The starting design is a 66-residue minibinder set against a bacterial CheW-like domain-containing protein. Every structure and outcome here comes from a model's prediction, and none from an experiment.

Target sequence: MTSPVWPYVVFRVEGQRYALHLLQVERVISMVAISTLPKTPPVVAGVINYRGSIVPVLDLRPRFGLRHREFGLTDHLLLVRTTRRMLALPVDEVLGVNEISVDNLLTPSAILPGVGYVTGIVALADGLLFIHDLEALLSMDEERRLAEAMDDTDVHE

Starting binder sequence: MKMTFEEAKKRIKEEIPKSASEDLKEGIKYGIKLYAELVKENPDIGISFHQFMIAAYEVLMEWRAQ

Modelled complex:
């Protein structure tokens, strides 16, 4: 009898490991210049032009309680797709794809509803792994504000 | 005013029994419950869920090494 396992893209930000479901990840690219976009929620660092499409960049560091750090040329962008749009996530490095058994997950939302964006925690011998729900990274209000700012981008492009 | 990482570790050591380190999964559950209690008492606690749970993991691993 085997427990269900799911493939995740594992990445690192400030020494800590995080994961997203593999199917939500389109591609990993090298860091590129990020253009500012006015009137976005604070989690949005700006936008990039990816193959002619304007893709918002989310700065995960404050969301994870980390200090702000300027993005560097050695950073990577994790291009991901929600049901609403493509997003770019700056990360320090992408570690690869790991299969994770659901038996090894702790589900924080069962105890603390305010952390629904963390769908799981895995306690490993060498640290924690936080599994995120990509669909929950932006609140509904943040999504609306981003959509409005993206419409204004046609004026500033 | 904001709980620091070191203050979190101190609070974890005070509130979570050392025996919780014997099973990391159970120990992390203690950490989640403690964070929930602290946030309920002080919504402006200042430390993120991620940072608090990292502090809990560090305490559990320190205890396991003793």
């Amino acid at each position: 009898m085997t427990s269900p396992v799911w493939p995740y893209v594992v990445f690192r930000v400030e020494g800590q490991r995080y994961a997203l479901h593999l199917l939500q990840v389109e591609r990993v690219i090298s860091m590129v210049a990020i253009s500012t976009l006015p009137k976005t929620p604070p989690v949005v660092a700006g936008v990039i032009n990816y193959r002619g499409s304007i893709v918002p960049v989310l700065d995960l560091r404050p969301r994870f309680g980390l200090r702000h750090r300027e993005f560097g040329l050695t950073d990577h962008l994790l291009l991901v797709r929600t049901t609403r749009r493509m997003l770019a996530l700056p990360v320090d490095e992408v570690l690869g794809v790991n299969e994770i058994s659901v038996d090894n997950l702790l589900t924080p939302s069962a105890i603390l509803p305010g952390v629904g964006y963390v769908t799981g925690i895995v306690a490993l011998a060498d640290g924690l792994l936080f599994i995120h729900d990509l669909e929950a990274l932006l609140s509904m209000d943040e999504e609306r504000r981003l959509a409005e700012a993206m419409d204004d981008t046609d004026v500033h492009e | 005013m904001k709980m620091t990482f070191e203050e979190a570790k101190k609070r974890i050591k005070e509130e979570i029994p050392k025996s919780a380190s014997e099973d990391l999964k159970e120990g992390i559950k203690y950490g989640i419950k403690l964070y929930a209690e602290l946030v309920k008492e002080n919504p402006d606690i200042g430390i993120s869920f991620h940072q608090f749970m990292i502090a809990a993991y560090e305490v559990l691993m320190e205890w396991r090494a003793q």

The binder meets the target through its third and fourth helices. On helix 3, Ile28, Lys29, Ile32, Lys33, Tyr35 and Ala36 lie along a nonpolar stretch formed by the target's Leu106, Pro108, Ile111 and Leu112. On helix 4, Phe49 sits among hydrophobic side chains, while His50, Met53 and Ile54 gather around the target's Phe130. The binder's Lys25, His50 and Tyr57 supply hydrogen bonds. All swaps are made in the binder.

## Variant 1

How would p.Lys25Tyr change the binder's engagement with the target?

Prediction: It leaves engagement about the same.

On helix 3, Lys25 hydrogen-bonds to the backbone of target Asp103 and leans on target Leu106. Tyrosine keeps only the Leu106 contact, which suggests that the hydrogen bond is dispensable. The starting design remains the current lead.

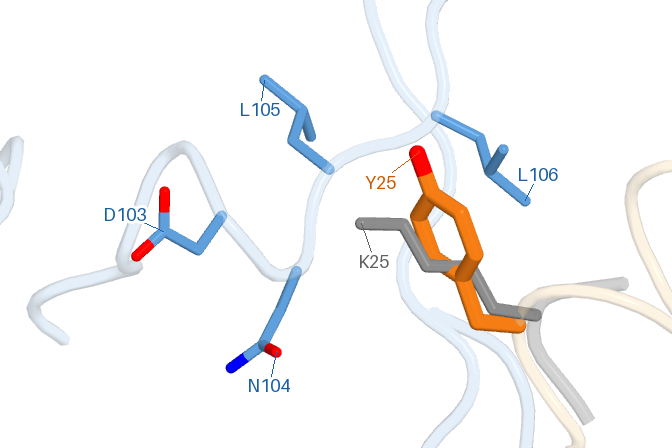
The p.Lys25Tyr swap, with the old side chain in gray, the new one in orange, and target Asp103, Asn104, Leu105 and Leu106 in blue. Each close-up shows one of several predicted models, with close polar atoms joined by dashes; a bond that most other predictions lack is treated as absent in the text.

## Variant 2

Does p.Tyr35Gly weaken or strengthen binding to the target?

Prediction: Neither; it's roughly steady.

Tyr35 rests against target Leu112, whereas glycine makes no lasting contact. Elsewhere, some packing against target Pro108 and Ile111 goes, but binder Leu24 meets target Ala123, binder Lys40 meets target Pro113, and binder Lys25 hydrogen-bonds to target Asn104. The gains may offset the losses. The swap is not kept.

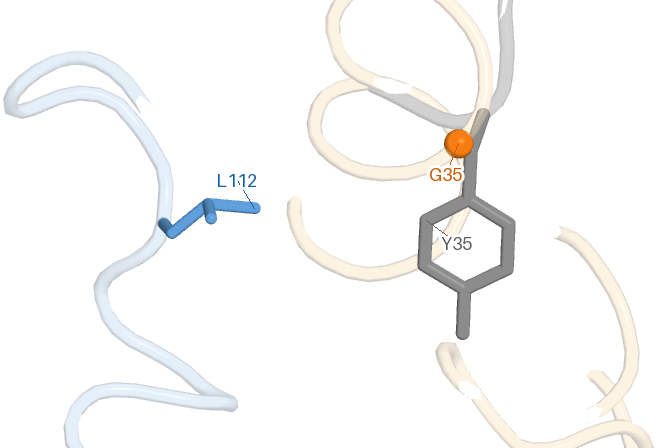
The p.Tyr35Gly swap beside target Leu112.

## Variant 3

Consider p.Lys25Arg with p.Ile32Met. Does the pair raise, lower, or preserve binding?

Prediction: It roughly preserves it.

Arg25 keeps lysine's contacts and adds a hydrogen bond to the backbone of target Asn104. Met32 stays on target Pro108 but trades Ile111 for Ile121, and binder Lys33 also leaves Ile111. This looks like an even exchange between similar side chains, and the current lead stands.

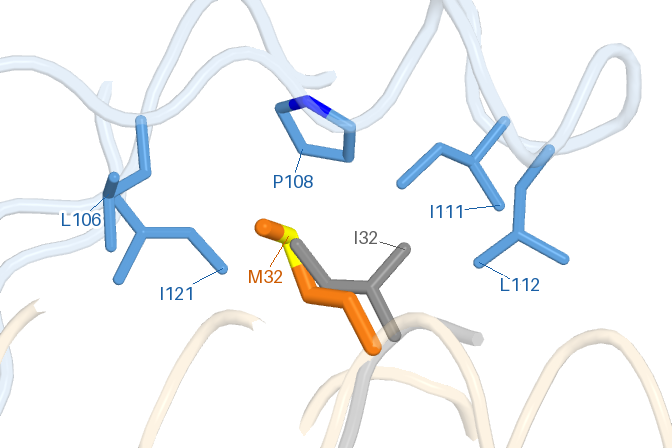
The p.Ile32Met swap near target Pro108, Ile111 and Ile121.

## Variant 4

How would p.Leu24Phe change engagement?

Prediction: It weakens engagement.

Leu24, on helix 3, only grazes target Ala123 and Leu124. Phenylalanine settles against Ala123, but binder Ile28 loses target Leu128 and binder Gln51 loses target Gly65. The larger ring may win its contact by nudging the rest of the binder out of place. It is set aside.

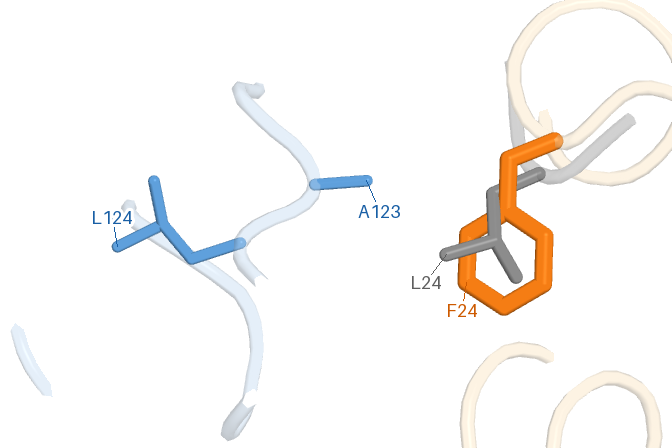
The p.Leu24Phe swap beside target Ala123 and Leu124.

## Variant 5

Does p.Tyr57Leu weaken or strengthen binding?

Prediction: It weakens it greatly.

Tyr57, on helix 4, lies against target Gly127 and Leu128 and hydrogen-bonds to the target backbone at Leu124, Ala125 and Gly127. With leucine, the binder cannot be placed reliably, so there are no new contacts to compare. Leucine lacks both the ring and the hydroxyl, which probably suit this turn of the target together. Tyr57 stays.

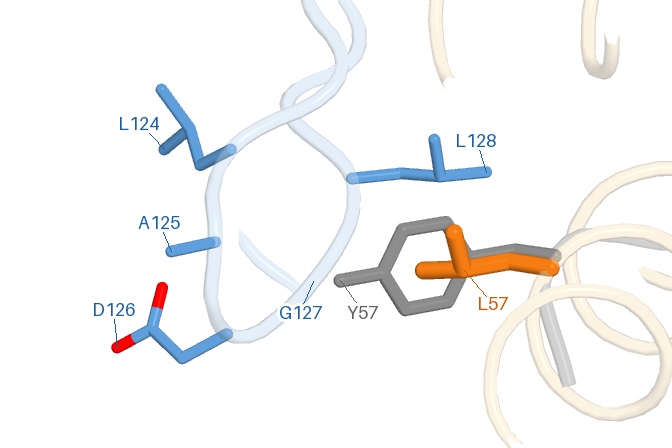
The p.Tyr57Leu swap with the target segment from Leu124 to Leu128.

## Variant 6

Consider p.Glu22Lys with p.Gln51Met. Do they raise, lower, or preserve binding?

Prediction: They raise it.

Position 22, on helix 2, has no persistent target contact as either glutamate or lysine. On helix 4, Met51 touches target Gly65 just as glutamine does. The contacts therefore don't explain the gain. The charge reversal or the less polar side chain could contribute, but neither is tested alone. Both swaps are carried forward in what is now the current lead.

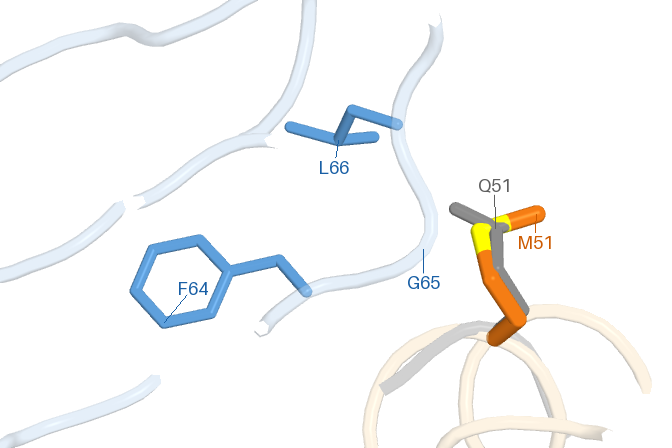
The p.Gln51Met swap beside target Phe64, Gly65 and Leu66.

## Variant 7

How would p.Lys25Leu and p.Ile32Phe together change engagement?

Prediction: They weaken it sharply.

Leu25 keeps target Leu106 but cannot make the hydrogen bond to Asp103. In the current lead, Ile32 nestles among target Leu106, Pro108, Ile111 and Ile121, while Phe32 reaches only Pro108 and Leu112. Since variant 1 tolerates losing that hydrogen bond, a poorly fitting ring is a plausible cause, though the swaps are not separated. Neither is kept.

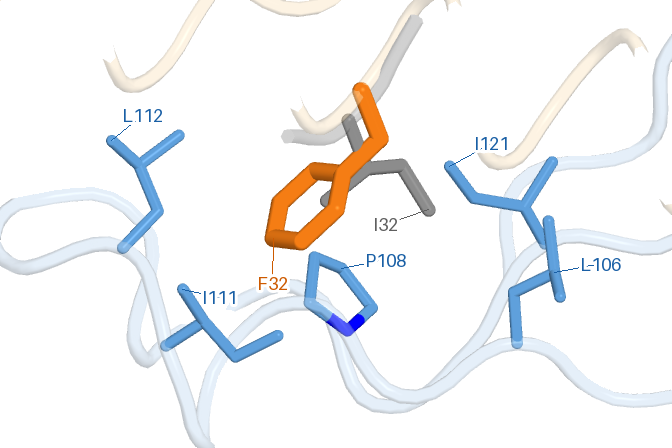
The p.Ile32Phe swap among target Leu106, Pro108, Ile111, Leu112 and Ile121.

## Variant 8

Does p.Phe49Lys weaken or strengthen binding?

Prediction: It weakens it severely.

Phe49 occupies a hydrophobic patch made of target Pro108, Leu112, Val115, Val118 and Ile121. The lysine variant yields no trustworthy arrangement of the complex. Burying a charge among nonpolar groups is costly, and that cost, along with the loss of the ring's broad surface, is the likely reason. The current lead keeps Phe49.

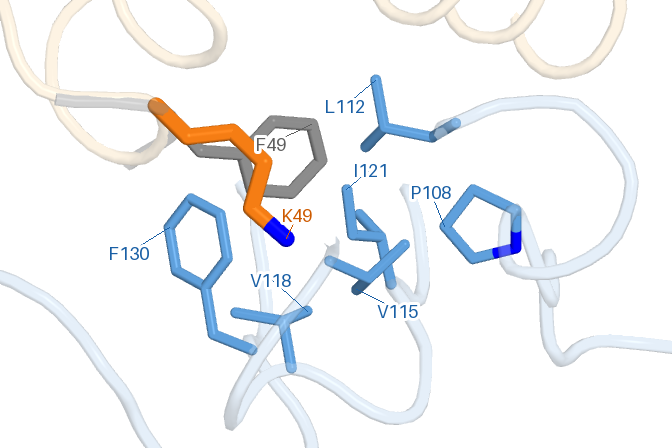
The p.Phe49Lys swap among target Pro108, Leu112, Val115, Val118 and Ile121.

## Variant 9

Consider p.Ile32Trp with p.Tyr57Gly. Do they raise, lower, or preserve binding?

Prediction: They lower it.

Trp32 keeps target Pro108 and Ile121 but exchanges Leu106 and Ile111 for Thr107 and Leu112. Gly57 gives up all of tyrosine's packing and hydrogen bonds, and binder Phe49 loses target Pro108. Binder Met53 and Met61 pick up target Ile121 and Asp126, respectively, which may cushion the loss. The decline cannot be assigned to either swap alone, and both are dropped.

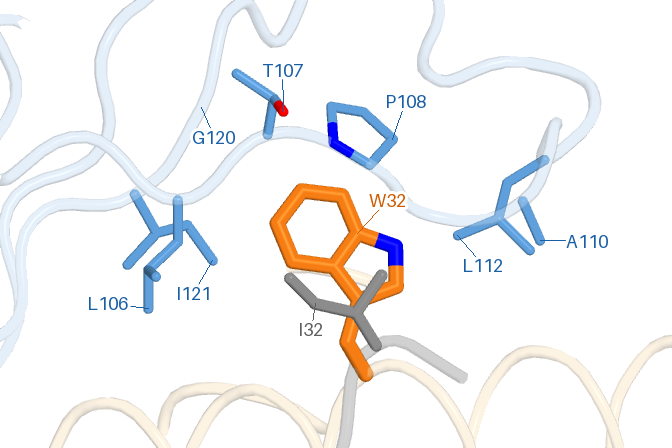
The p.Ile32Trp swap near target Thr107, Pro108, Leu112 and Ile121.

## Variant 10

How would p.Met53Phe change engagement?

Prediction: It weakens engagement.

Met53 rests on target Phe130. Phenylalanine holds that contact and adds target Ile121, while binder Phe49 also reaches Phe130. These additions don't account for the decline. One possibility is that a rigid, bulky ring crowds this part of the interface. The current lead is unchanged.

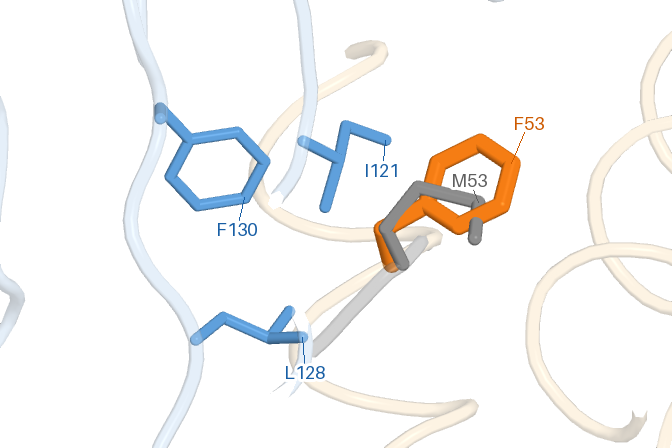
The p.Met53Phe swap with target Ile121, Leu128 and Phe130.

## Variant 11

Do p.Phe49His and p.Ile54Leu weaken or strengthen binding?

Prediction: They weaken it.

His49 keeps target Val115 and Val118 but lets go of Pro108, Leu112 and Ile121. Leu54 retains target Gln16 and Phe130 and adds Leu128. Binder His50 trades packing against target His132 for Tyr18, and binder Val39 and Met53 gain target Pro113 and Ile121, respectively. A smaller, more polar ring probably covers the hydrophobic patch less well, in keeping with the lysine result, although Leu54 may share the blame. Neither swap is kept.

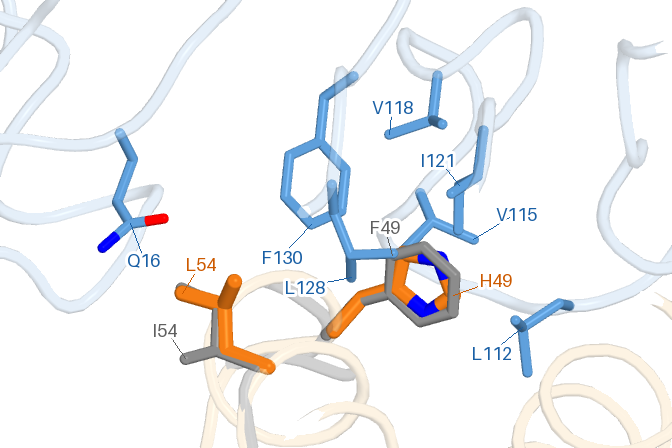
The p.Phe49His and p.Ile54Leu swaps with target Gln16, Val115, Val118, Leu128 and Phe130.

## Variant 12

Consider p.Ala36Ile with p.Met51Tyr. Do they raise, lower, or preserve binding?

Prediction: They lower it substantially.

Ile36 touches target Leu112, as alanine does, and Tyr51 shifts from target Gly65 to Leu66. Binder Met53 gains target Ile121, but binder Phe49 and His50 lose their packing against target Pro108 and His132, respectively. Both swaps add bulk, and either could be unsettling the neighboring contacts. Both are discarded.

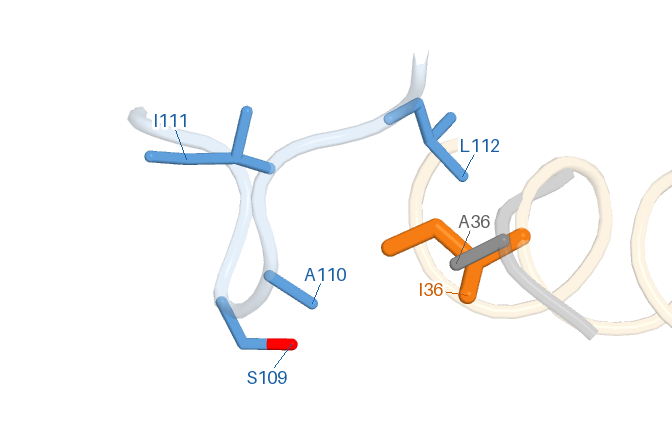
The p.Ala36Ile swap beside target Ser109, Ala110, Ile111 and Leu112.

## Variant 13

How would p.Ile32Leu and p.Met51Gln change engagement?

Prediction: They leave it essentially unchanged.

Leu32 holds target Pro108 and Ile111 but not Leu106 or Ile121, and the restored Gln51 only brushes the target around Gly65. Binder Ser48 loses a hydrogen bond to the backbone of target Phe64, and binder His50 loses target Tyr117. In possible compensation, binder Phe49 gains target Phe130 and binder Met53 gains target Ile121. The result cautions against crediting Met51 alone for variant 6. The current lead retains Ile32 and Met51.

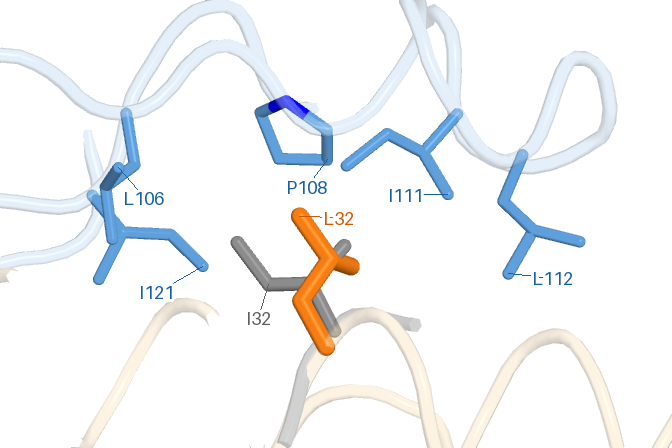
The p.Ile32Leu swap among target Leu106, Pro108, Ile111 and Ile121.

## Variant 14

Does p.Met53Val weaken or strengthen binding?

Prediction: It strengthens it greatly.

Valine meets target Phe130 just as methionine does, and the new contacts appear elsewhere: binder Leu24, Ile54 and Met61 reach target Ala123, Leu128 and Ala125, respectively. A compact side chain may let the binder settle closer to the target's strands, a reading that also fits the decline with phenylalanine here. This variant becomes the current lead.

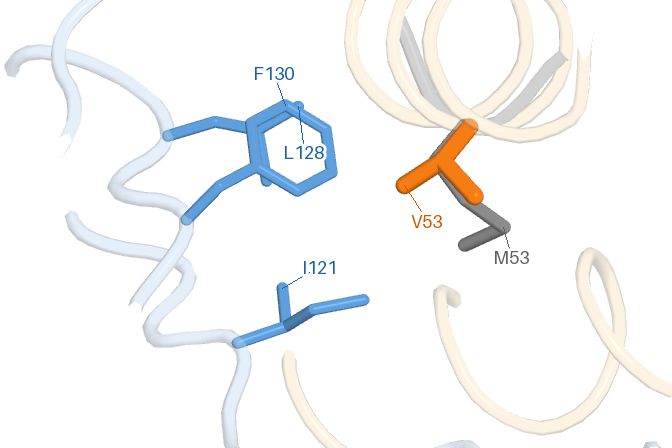
The p.Met53Val swap with target Ile121, Leu128 and Phe130.

## Variant 15

Consider p.Ile32Arg with p.Met51Leu. Do they raise, lower, or preserve binding?

Prediction: They lower it sharply.

Leu51 keeps the contact with target Gly65. Arg32 retains target Leu106 but loses Pro108 and Ile111. Binder Lys29 and Lys33 also come away from target Ile111, and binder Phe49 from target Pro108. The losses cluster around position 32, suggesting that a charge suits this nonpolar stretch poorly, though arginine is not tested alone. Neither swap is kept.

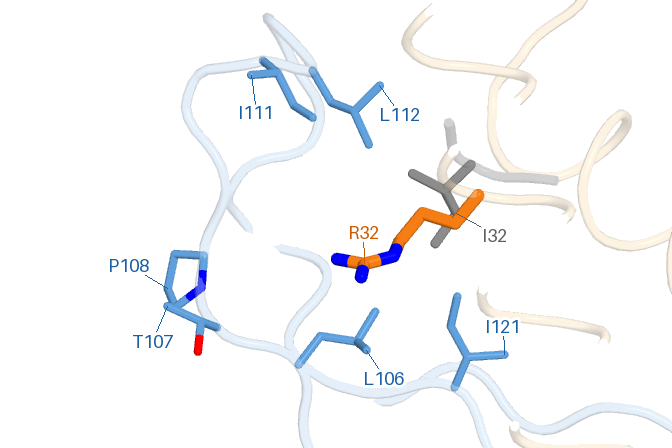
The p.Ile32Arg swap near target Leu106, Pro108 and Ile111.

## Variant 16

How would p.Ala36Met change engagement?

Prediction: It weakens engagement greatly.

Methionine still touches target Leu112, but binder Lys29 and Lys33 lose target Ile111, and binder Ile32 loses target Pro108. The longer side chain probably props helix 3 away from the surface, which would also fit the result for isoleucine in variant 12. Ala36 stays.

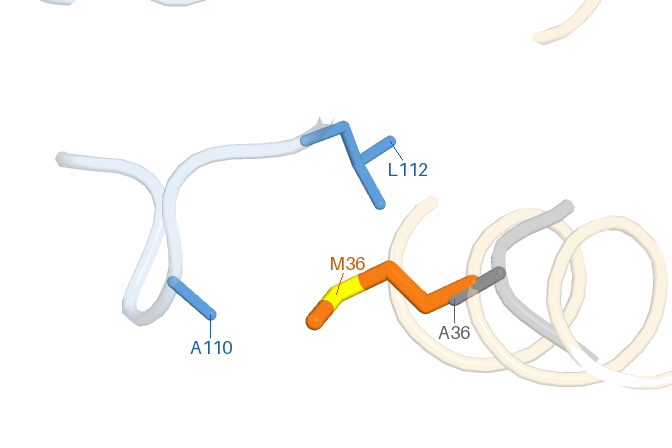
The p.Ala36Met swap beside target Ala110 and Leu112.

## Which design comes out ahead?

Variant 14 is the best overall, carrying p.Glu22Lys, p.Gln51Met and p.Met53Val. It is predicted to bind far better than the starting design, and its interface is modelled with confidence.

Final binder sequence: MKMTFEEAKKRIKEEIPKSASKDLKEGIKYGIKLYAELVKENPDIGISFHMFVIAAYEVLMEWRAQ

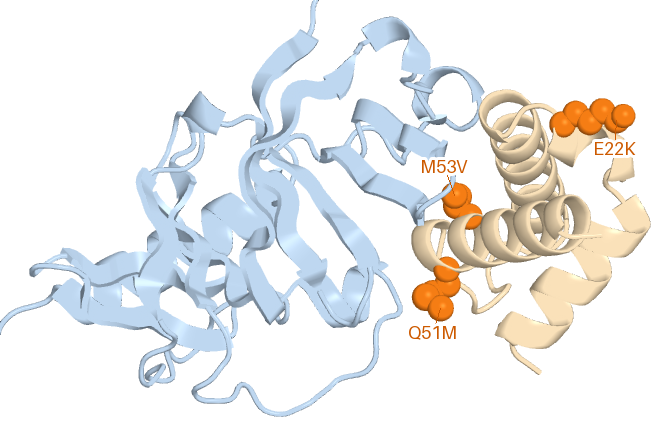
The whole final complex, with the target in pale blue, the binder in pale orange, and the side chains that differ from the start as orange spheres.

## What does this target want from a binder?

The predictions favor a closely fitting, largely nonpolar face with aromatic anchors on helix 4. Binder Phe49 covers the target's hydrophobic patch, and binder Tyr57 combines packing with hydrogen bonds to the target backbone. Between them, compact Val53 does best against target Phe130. Binder Ile54 adds packing and binder His50 hydrogen-bonds to target His132, though neither is tested on its own.

On helix 3, the predictions favor a small residue at 36 and a medium-sized nonpolar one at 32, where isoleucine is retained and leucine and methionine appear tolerated. Binder positions 25 and 35 seem more forgiving. Lys22 and Met51 are favored as a pair, with their separate roles unresolved.

The binder changes to avoid, according to the predictions, are added bulk at 24, 36 or 53, a charged or polar residue at 49, and the loss of Tyr57. Aromatic or charged residues at 32 also look unfavorable, though that evidence comes only from paired swaps.